# A helical minibinder against a Siphonobacter BIG2 domain-containing protein

Target, a BIG2 domain-containing protein from Siphonobacter: MKNFFLGITCLYVLSSCGKDQDNTPPITLDQDQLELHYDQTHQFKLKQGTGELKASQYRWTSSNEYVGTVYDGDFKAEQIGETTITASSKDGKKQWTSKVTVVPYSTLYREPITDFNLTPEQVKSKETRELREQSATVTTFKGENSKTWAIRYNFTAGKLSSASVLLMDSQDIANEGSRFLDERYKYVGEVNGASVFTDEKTVTIRYQYTNDYGLIVQYNPYVKGGRLPGVL

Starting minibinder: MDIREAFRELLSMDNEDVMDYFMREYFRIAAEADEETAELRAELRRKMQRLHAKILDGEDFDEEELWELVSLLFDLAERIAEERR

Co-folded model of the target and the binder:
């Protein structure tokens, strides 16, 4: 009985080797799609049959390095969004892809309008929140949920100069605010008691507690190489 | 207008109109006030935030809570007026 099983195993191996000499297993990537959060990593693996291939022998690219970066198959999420990770053979003849989606922990608020060329009337026409108050220099909208109580737009010389989200005064919401910003924007540092964030393109964001407004997220125009905006 | 007259008028309003009133007054005061009133302004802000949450939940406002809001607003207005004299 036991020799019969060994004989069958050997026969299958010999049959495979003799007939399928050009039967090279395909190279496969471990994930063709993936969901992560901004603080997570994934080590991509290429396999051929039962063997793991050395990731350093392939070219690795991320189509959107703001969302996440890859080095020798080691993917690091950075911000919410989508990126395509491509592993390529060195001769460029074969590629494998993974669609990586970096998903939020927090949906604390809908981000305000940050087109800093808009007039008060243009901001009002684009906003979907309920208008509370309007003056020549400030327009205030109702906060849309139990964690945000007001949205305020400031105007200088008839143009949008900043957009602010007023959060509820609690430590739990303050912590969620930090995470909401960390997963969407790059943290720059602390400036005069404010946490500063940016997308390096459109906005510089100041996040702080103030006596006048409580917990405030202020969106300001981004100025490359310029100084950070002052206190509110 | 005295404080009791303001309170009776606010009691006759719906919750959204009450919220609009306090937001307008709060931001007006914030533009004029200094650090001396910061704690009272923070207390008013937090009470307004509770009113906002009640409006979203479709809850009726508490008459005592509204009185506390009106009282804080009048205290703040008086202190700011004294500072300007």
């Amino acid at each position: 009985m036991k020799n019969f099983f060994l004989g069958i195993t050997c026969l299958y191996v010999l049959s495979s080797c003799g007939k399928d000499q050009d039967n090279t297993p395909p190279i496969t990537l471990d994930q063709d799609q993936l969901e992560l959060h901004y603080d997570q990593t994934h080590q991509f693996k290429l396999k051929q049959g039962t063997g793991e291939l050395k990731a350093s022998q392939y070219r690795w690219t991320s189509s959107n390095e703001y969302v996440g970066t890859v080095y020798d198959g080691d993917f690091k999420a950075e911000q919410i969004g989508e990126t395509t990770i491509t592993a390529s053979s060195k001769d460029g003849k074969k590629q494998w892809t993974s669609k990586v989606t970096v998903v939020p922990y927090s949906t604390l608020y809908r981000e305000p309008i940050t087109d800093f060329n808009l007039t008060p009337e243009q901001v009002k026409s684009k906003e979907t929140r309920e208008l509370r108050e309007q003056s020549a220099t400030v327009t205030t909208f109702k906060g849309e949920n139990s964690k945000t109580w007001a949205i305020r737009y400031n105007f200088t010389a008839g143009k949008l100069s900043s957009a602010s989200v007023l959060l509820m005064d609690s430590q739990d919401i303050a912590n969620e605010g930090s995470r909401f910003l960390d997963e969407r924007y790059k943290y720059v540092g602390e400036v005069n008691g404010a946490s500063v964030f940016t997308d390096e393109k459109t906005v510089t964001i100041r996040y702080q507690y103030t006596n006048d407004y409580g917990l405030i997220v202020q969106y300001n125009p981004y100025v490359k190489g310029g100084r950070l905006p002052g206190v509110l | 207008m005295d404080i009791r007259e303001a309170f009776r008028e606010l009691l006759s309003m719906d919750n959204e109109d009450v919220m609009d009133y306090f937001m307008r007054e709060y931001f007006r005061i914030a533009a004029e006030a200094d650090e001396e009133t910061a704690e009272l302004r923070a207390e008013l802000r937090r009470k307004m935030q509770r009113l906002h949450a009640k409006i979203l939940d479709g809850e009726d406002f508490d008459e005592e809570e509204l009185w506390e809001l009106v009282s804080l607003l009048f205290d703040l207005a008086e202190r700011i007026a004294e500072e300007r004299r």

Every structure and every change in binding described here is computed, not measured.

## Helix 2 and the target's loops

Applied to the starting binder, which is the first working design, M19G + R41K is predicted to be detrimental to binding. On the binder's helix 2, M19 rests against the target's R132, a contact that glycine gives up. On helix 3, K41 keeps the arginine's salt bridge to the target's D212, while the binder's Q49 loses its side-chain hydrogen bond to the target's D169. Lost packing and glycine's poor helix propensity are plausible costs, though the lysine may contribute.

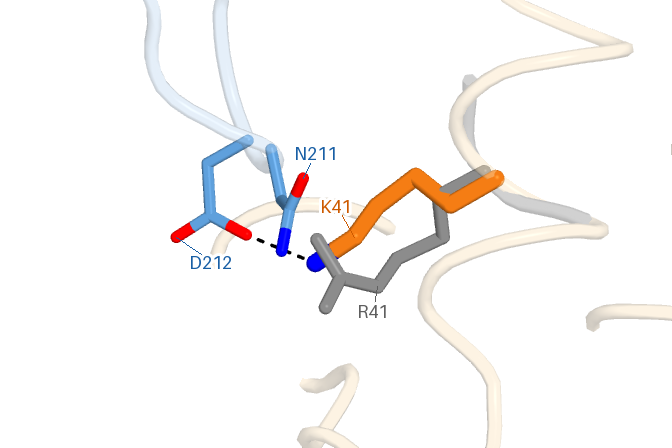
R41K beside the target's N211 and D212, with the old side chain gray, the new one orange and target residues blue. These views use one predicted model apiece and draw its polar contacts as dashes; the description keeps to bonds found in a majority of the models.

The M19Q + F27S variant is predicted to engage the target far less strongly than the working design, and its placement is uncertain. F27, on helix 2, ordinarily lies among the target's W149, R152, L166 and Y213. A small, polar serine probably cannot fill that largely hydrophobic site, and glutamine also puts a polar group at position 19.

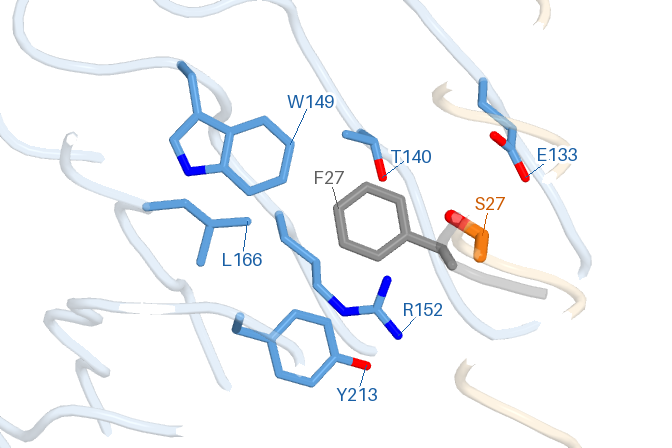
F27S among the target's W149, R152, L166 and Y213.

Following F27I + L56F, the target is expected to be bound much worse. Isoleucine misses the phenylalanine's partners and only grazes the target's E133. On helix 3, F56 keeps the leucine's contacts with the target's N145 and S146 and adds E144. The vacated site at position 27 is the likelier cost, suggesting that hydrophobicity needs the right reach and shape.

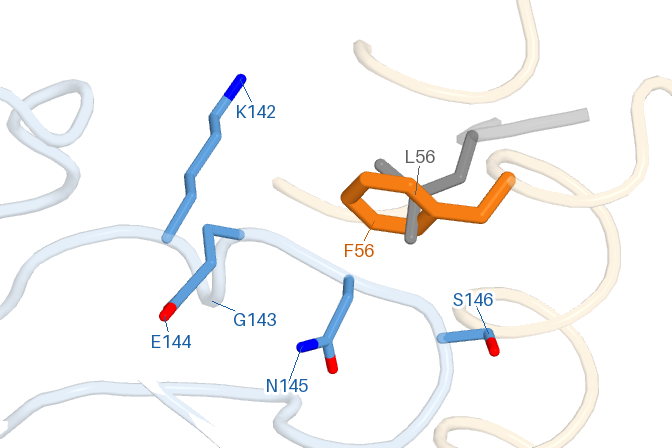
L56F beside the target's E144, N145 and S146.

Predicted affinity following A30S + R41M falls sharply. Both binder positions face the target's D212: serine scarcely meets it where alanine sat against it, and uncharged methionine cannot replace the salt bridge. The binder shifts, and its E16 loses salt bridges to the target's R132 and K142. The pairing at D212 may therefore help position the whole helix face.

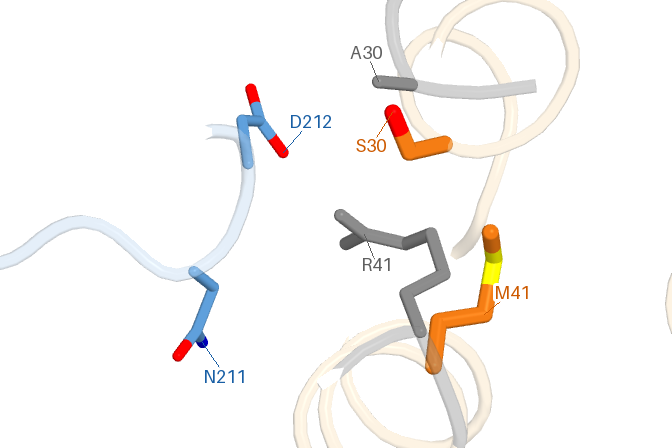
A30S + R41M near the target's N211 and D212.

## The charged rim and the surface around W149

With E16R + R41H, the binder likely ranks below the working design. On helix 2, E16 pairs with the target's R132 and K142 but lies near the acidic E130. Arginine reverses this arrangement, bridging to E130 while facing the like charge of K142. H41 trades the D212 salt bridge for packing and a hydrogen bond to its backbone. The new interactions apparently do not repay the old.

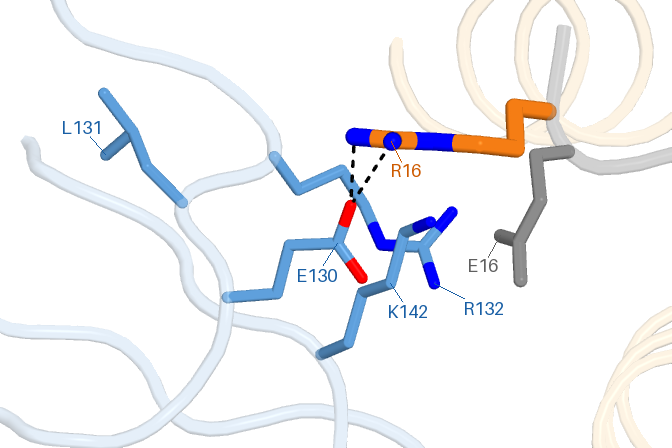
E16R among the target's E130, R132 and K142.

For E16V + Q49M, the predicted call is much worse, with no reliable bound arrangement. Q49, on helix 3, normally touches the target's W149 and M168 and hydrogen-bonds to both the side chain and backbone of D169. Methionine cannot donate those bonds, and valine cannot form the salt bridges of E16, so either could be responsible.

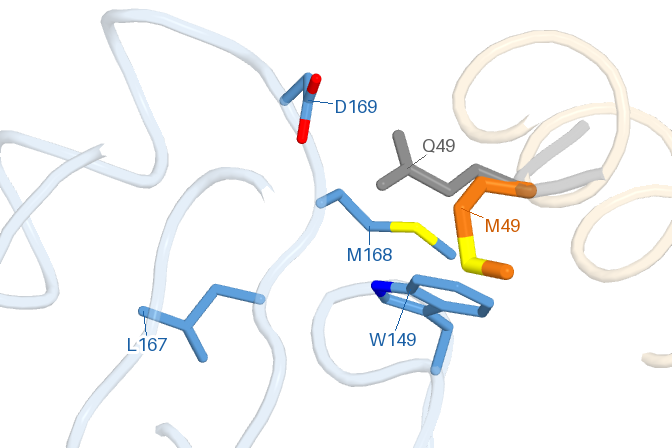
Q49M, laid onto the earlier design's pose, beside the target's W149, M168 and D169.

Applied to this binder, R24W + Y26L is predicted to be severely detrimental, leaving its position on the target unresolved. On helix 2, R24 lies against the target's E133, while Y26 contacts W149 and D212 and hydrogen-bonds to the D212 backbone. Leucine lacks both ring and hydroxyl, and a bulky tryptophan may suit the acidic E133 poorly.

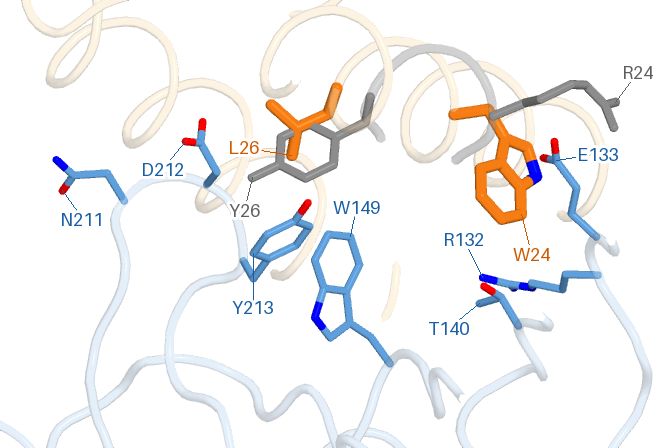
R24W + Y26L near the target's E133, W149 and D212.

The E16S + A42L variant is modelled as engaging the target far more weakly. Serine hydrogen-bonds to the target's E130 and K142 but forfeits the salt bridges. On helix 3, A42 just brushes the target's Y209, and leucine makes only marginal contact with Y209 and D169. The binder's F27 also leaves the target's R152. Neutral hydrogen bonds may be a poor substitute for charge here, though the added bulk could also interfere.

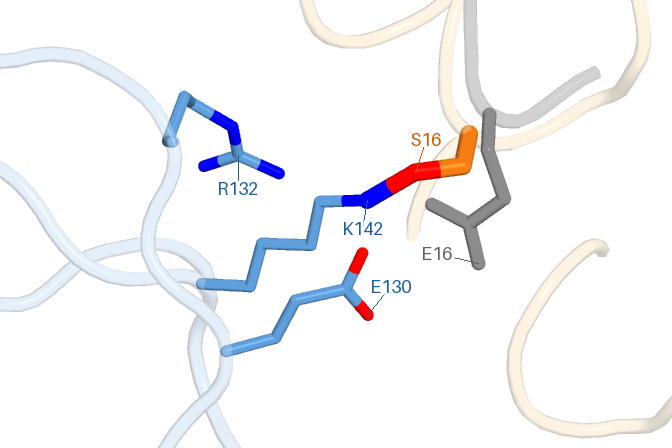
E16S with the target's E130, R132 and K142.

Following F27W + R45A, binding is expected to be far worse, and no dependable complex emerges. R45, on helix 3, lies against the target's W149, Y213 and G214, forms a salt bridge with D169, and hydrogen-bonds to Y209 and the N211 backbone. Alanine can supply almost none of this, so the design says little about whether tryptophan fits at position 27.

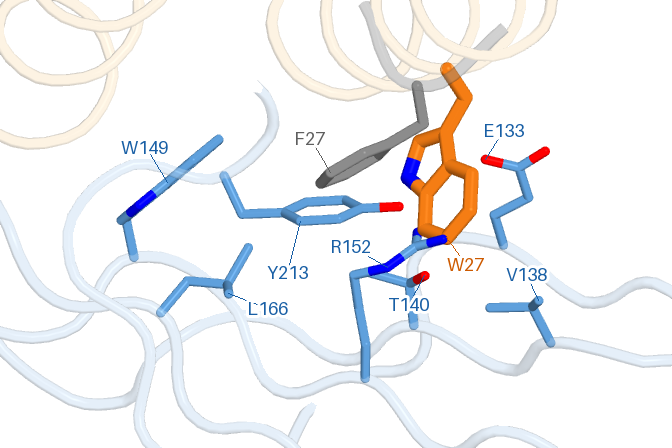
F27W, laid onto the earlier design's pose, among the target's W149, R152, L166 and Y213.

Computed affinity following M23E + Y26F drops steeply. On helix 2, E23 keeps the methionine's contacts with the target's R132 and W149, adding a salt bridge to the former and a hydrogen bond to the latter. Yet the binder's E16 and M19 lose their hold on R132, and F26, lacking a hydroxyl, loses the bond to the target's D212 backbone. Partly burying a carboxylate may cost more than its new bonds return.

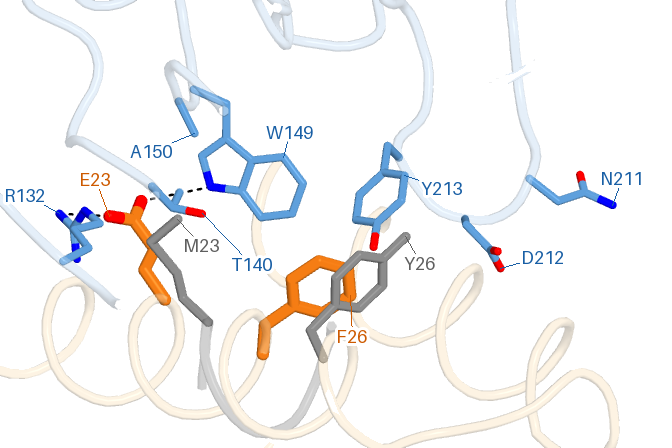
M23E + Y26F near the target's R132, W149, D212 and Y213.

With E35A + R45Y, the binder likely ranks far below the working design, and its docking is uncertain. E35, in the loop before helix 3, ordinarily hydrogen-bonds to the target's N211, which alanine's side chain cannot do. Tyrosine offers a ring at position 45 but no positive charge for the target's D169, probably the greater loss.

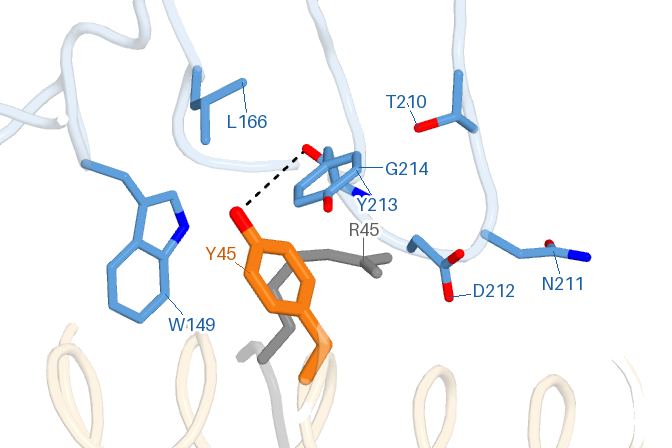
R45Y beside the target's W149, N211, Y213 and G214.

## Around the target's R132 and D169

For E9R + D20S, the predicted call is better. Position 9, on helix 1, has no lasting target contact with either side chain. On helix 2, S20 gives up the aspartate's salt bridge to the target's R132 and nestles against it instead, while the binder's E16 backbone gains a hydrogen bond to R132. Serine may let that arginine settle more favorably, although an indirect effect of R9 is possible. Both swaps enter the working design.

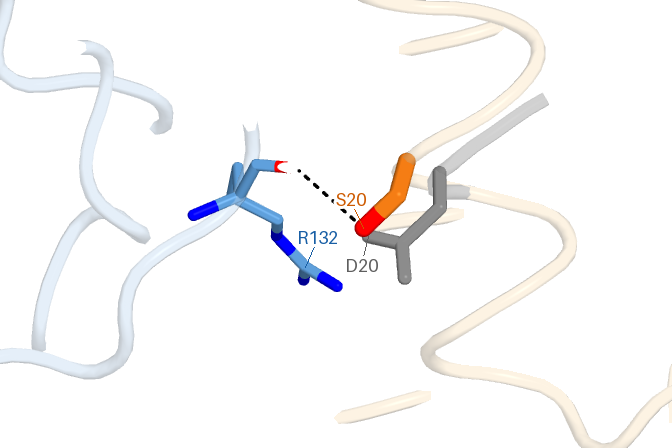
D20S beside the target's R132.

Applied to this new working design, R24Y + R45F is predicted to be highly detrimental, with no trustworthy placement. Tyrosine removes a positive charge from beside the target's E133, and phenylalanine can offer neither the D169 salt bridge nor the hydrogen bonds of R45. A ring again appears insufficient at position 45, though the swap at 24 clouds the comparison.

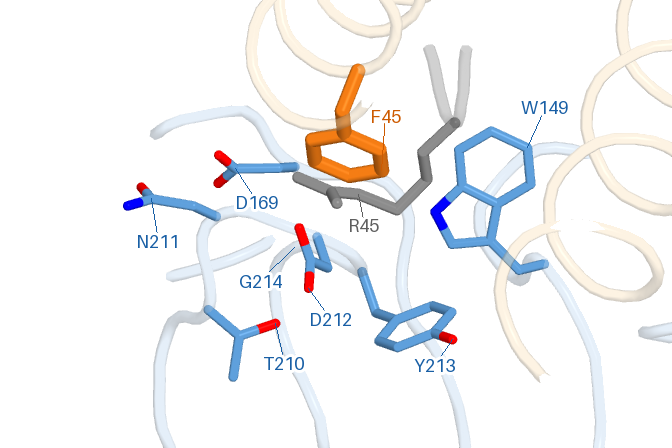
R45F near the target's W149, D169 and Y213.

The E16D + R46K variant is predicted to engage the target about as strongly as the working design, which stays unchanged. Aspartate preserves the salt bridges to the target's R132 and K142. On helix 3, lysine gives up the bonds R46 makes to the target's D169 and Y209, and the binder's E35 loses its bond to N211. Those contacts seem dispensable, while charge appears to matter more than length at position 16.

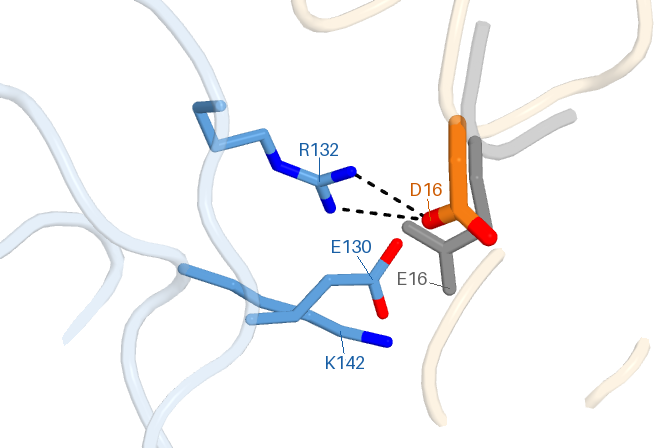
E16D among the target's E130, R132 and K142.

## Along helix 3

Following A38E + H52N, the target is expected to be bound far worse. E38 touches the target's N211, as alanine does, but brings negative charge near the loop bearing D212. H52 fits against the target's G143, W149 and M168 and hydrogen-bonds to the backbones of N145 and T148. Asparagine keeps W149 and bonds to R132, but loses the rest, a likely source of the decline.

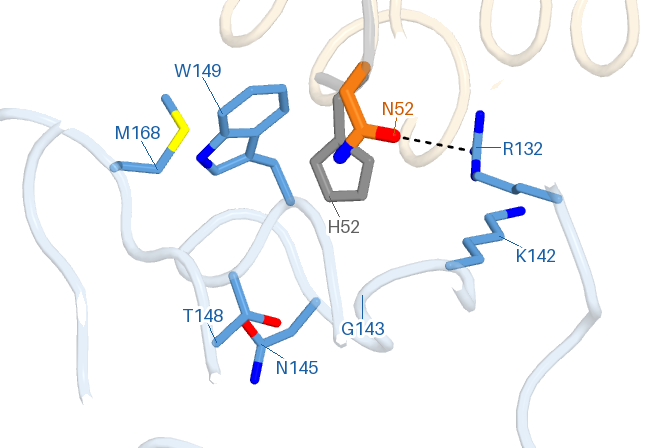
H52N among the target's R132, N145, T148 and W149.

Predicted affinity following R24K + H52W decreases greatly. Lysine preserves both the charge and the contact with the target's E133. Tryptophan lies against the target's K142, W149 and M168 but misses the histidine's backbone hydrogen bonds. Since both a smaller and a larger replacement lose these bonds, histidine's particular geometry probably matters.

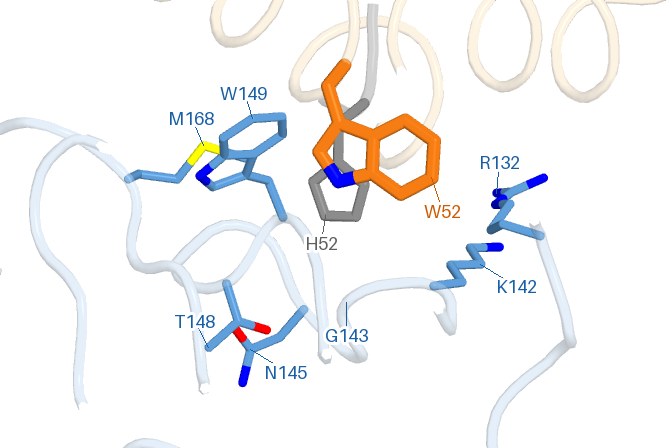
W52 from the H52W swap, among the target's K142, N145, T148, W149 and M168.

With A38K + A53L, the binder likely ranks above the working design. K38 still touches the target's N211 and now hydrogen-bonds to it through the binder's backbone. Leucine reaches the target's S146 and M168, where alanine has no stable contact. The binder's Y26 also gains a hydrogen bond to the target's D212 side chain, while its E35 releases N211. Added hydrophobic coverage and a positive charge near an acidic loop could both help. The pair is carried forward.

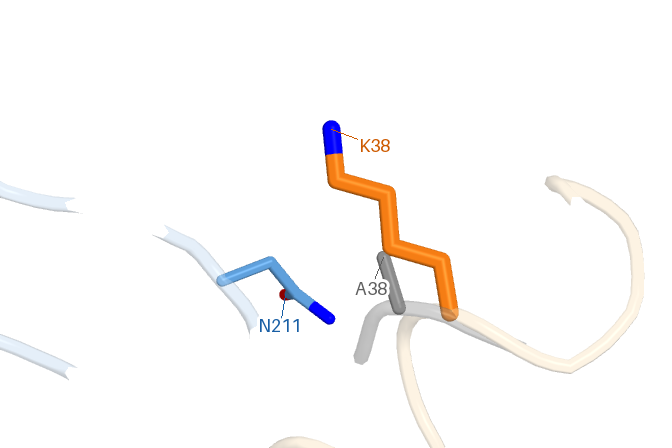
A38K beside the target's N211.

For A42T + R45N, the predicted call is much worse. Threonine only skims the target's Y209 and N211. Asparagine bonds to the target's D212 backbone but loses the arginine's packing, salt bridge and original hydrogen bonds, and the binder's Y26 no longer holds the D212 side chain. A short polar residue apparently cannot span this site.

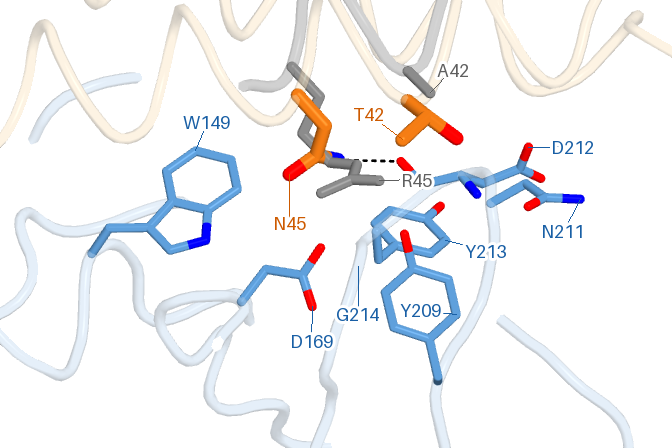
R45N + A42T near the target's W149, D169, Y209, N211 and D212.

## The complete interface

The best design carries E9R + D20S + A38K + A53L. It is predicted to bind far better than the starting binder, and its interface is modelled with confidence.

Final sequence: MDIREAFRRLLSMDNEDVMSYFMREYFRIAAEADEETKELRAELRRKMQRLHLKILDGEDFDEEELWELVSLLFDLAERIAEERR

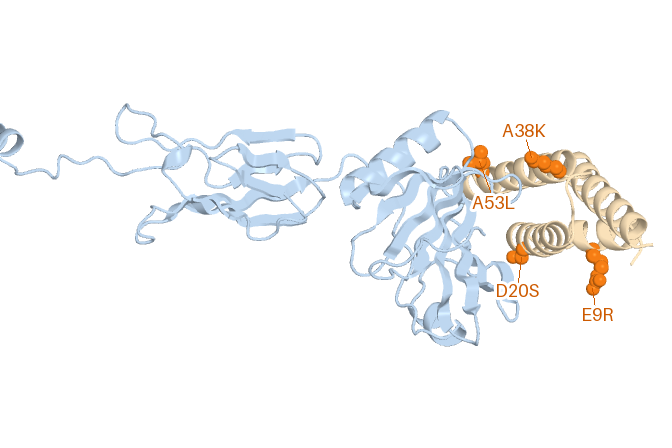
The whole final complex, with the target pale blue, the binder pale orange and side chains that differ from the start as orange spheres.

Because the swaps come in pairs, preferences at single positions remain inferences. The predictions favor a binder that covers the target's W149 with M23, M48 and the side chains of R45, Q49 and H52. Position 45 appears to need arginine's combination of length, charge and hydrogen bonding, and position 52 histidine's fit to the target's loop backbone. Phenylalanine is favored at 27, against the target's R152 and Y213, and glutamine at 49, bonded to D169.

Around this center, the predictions favor an acidic residue at binder position 16 for the target's R132 and K142, with M19 and a small S20 against R132. Y26, A30 and R41 hold the target's D212, and R24 meets E133. K38 beside the target's N211 and L53 against S146 and M168 are favored together, while the binder's contacts from E35 and R46 look expendable.

The predictions argue against replacing R45 or H52, shrinking F27, removing the Y26 hydroxyl, putting an acid at 23, or neutralizing or reversing the charge at 16. A new contact seldom appears worthwhile when it displaces these established ones.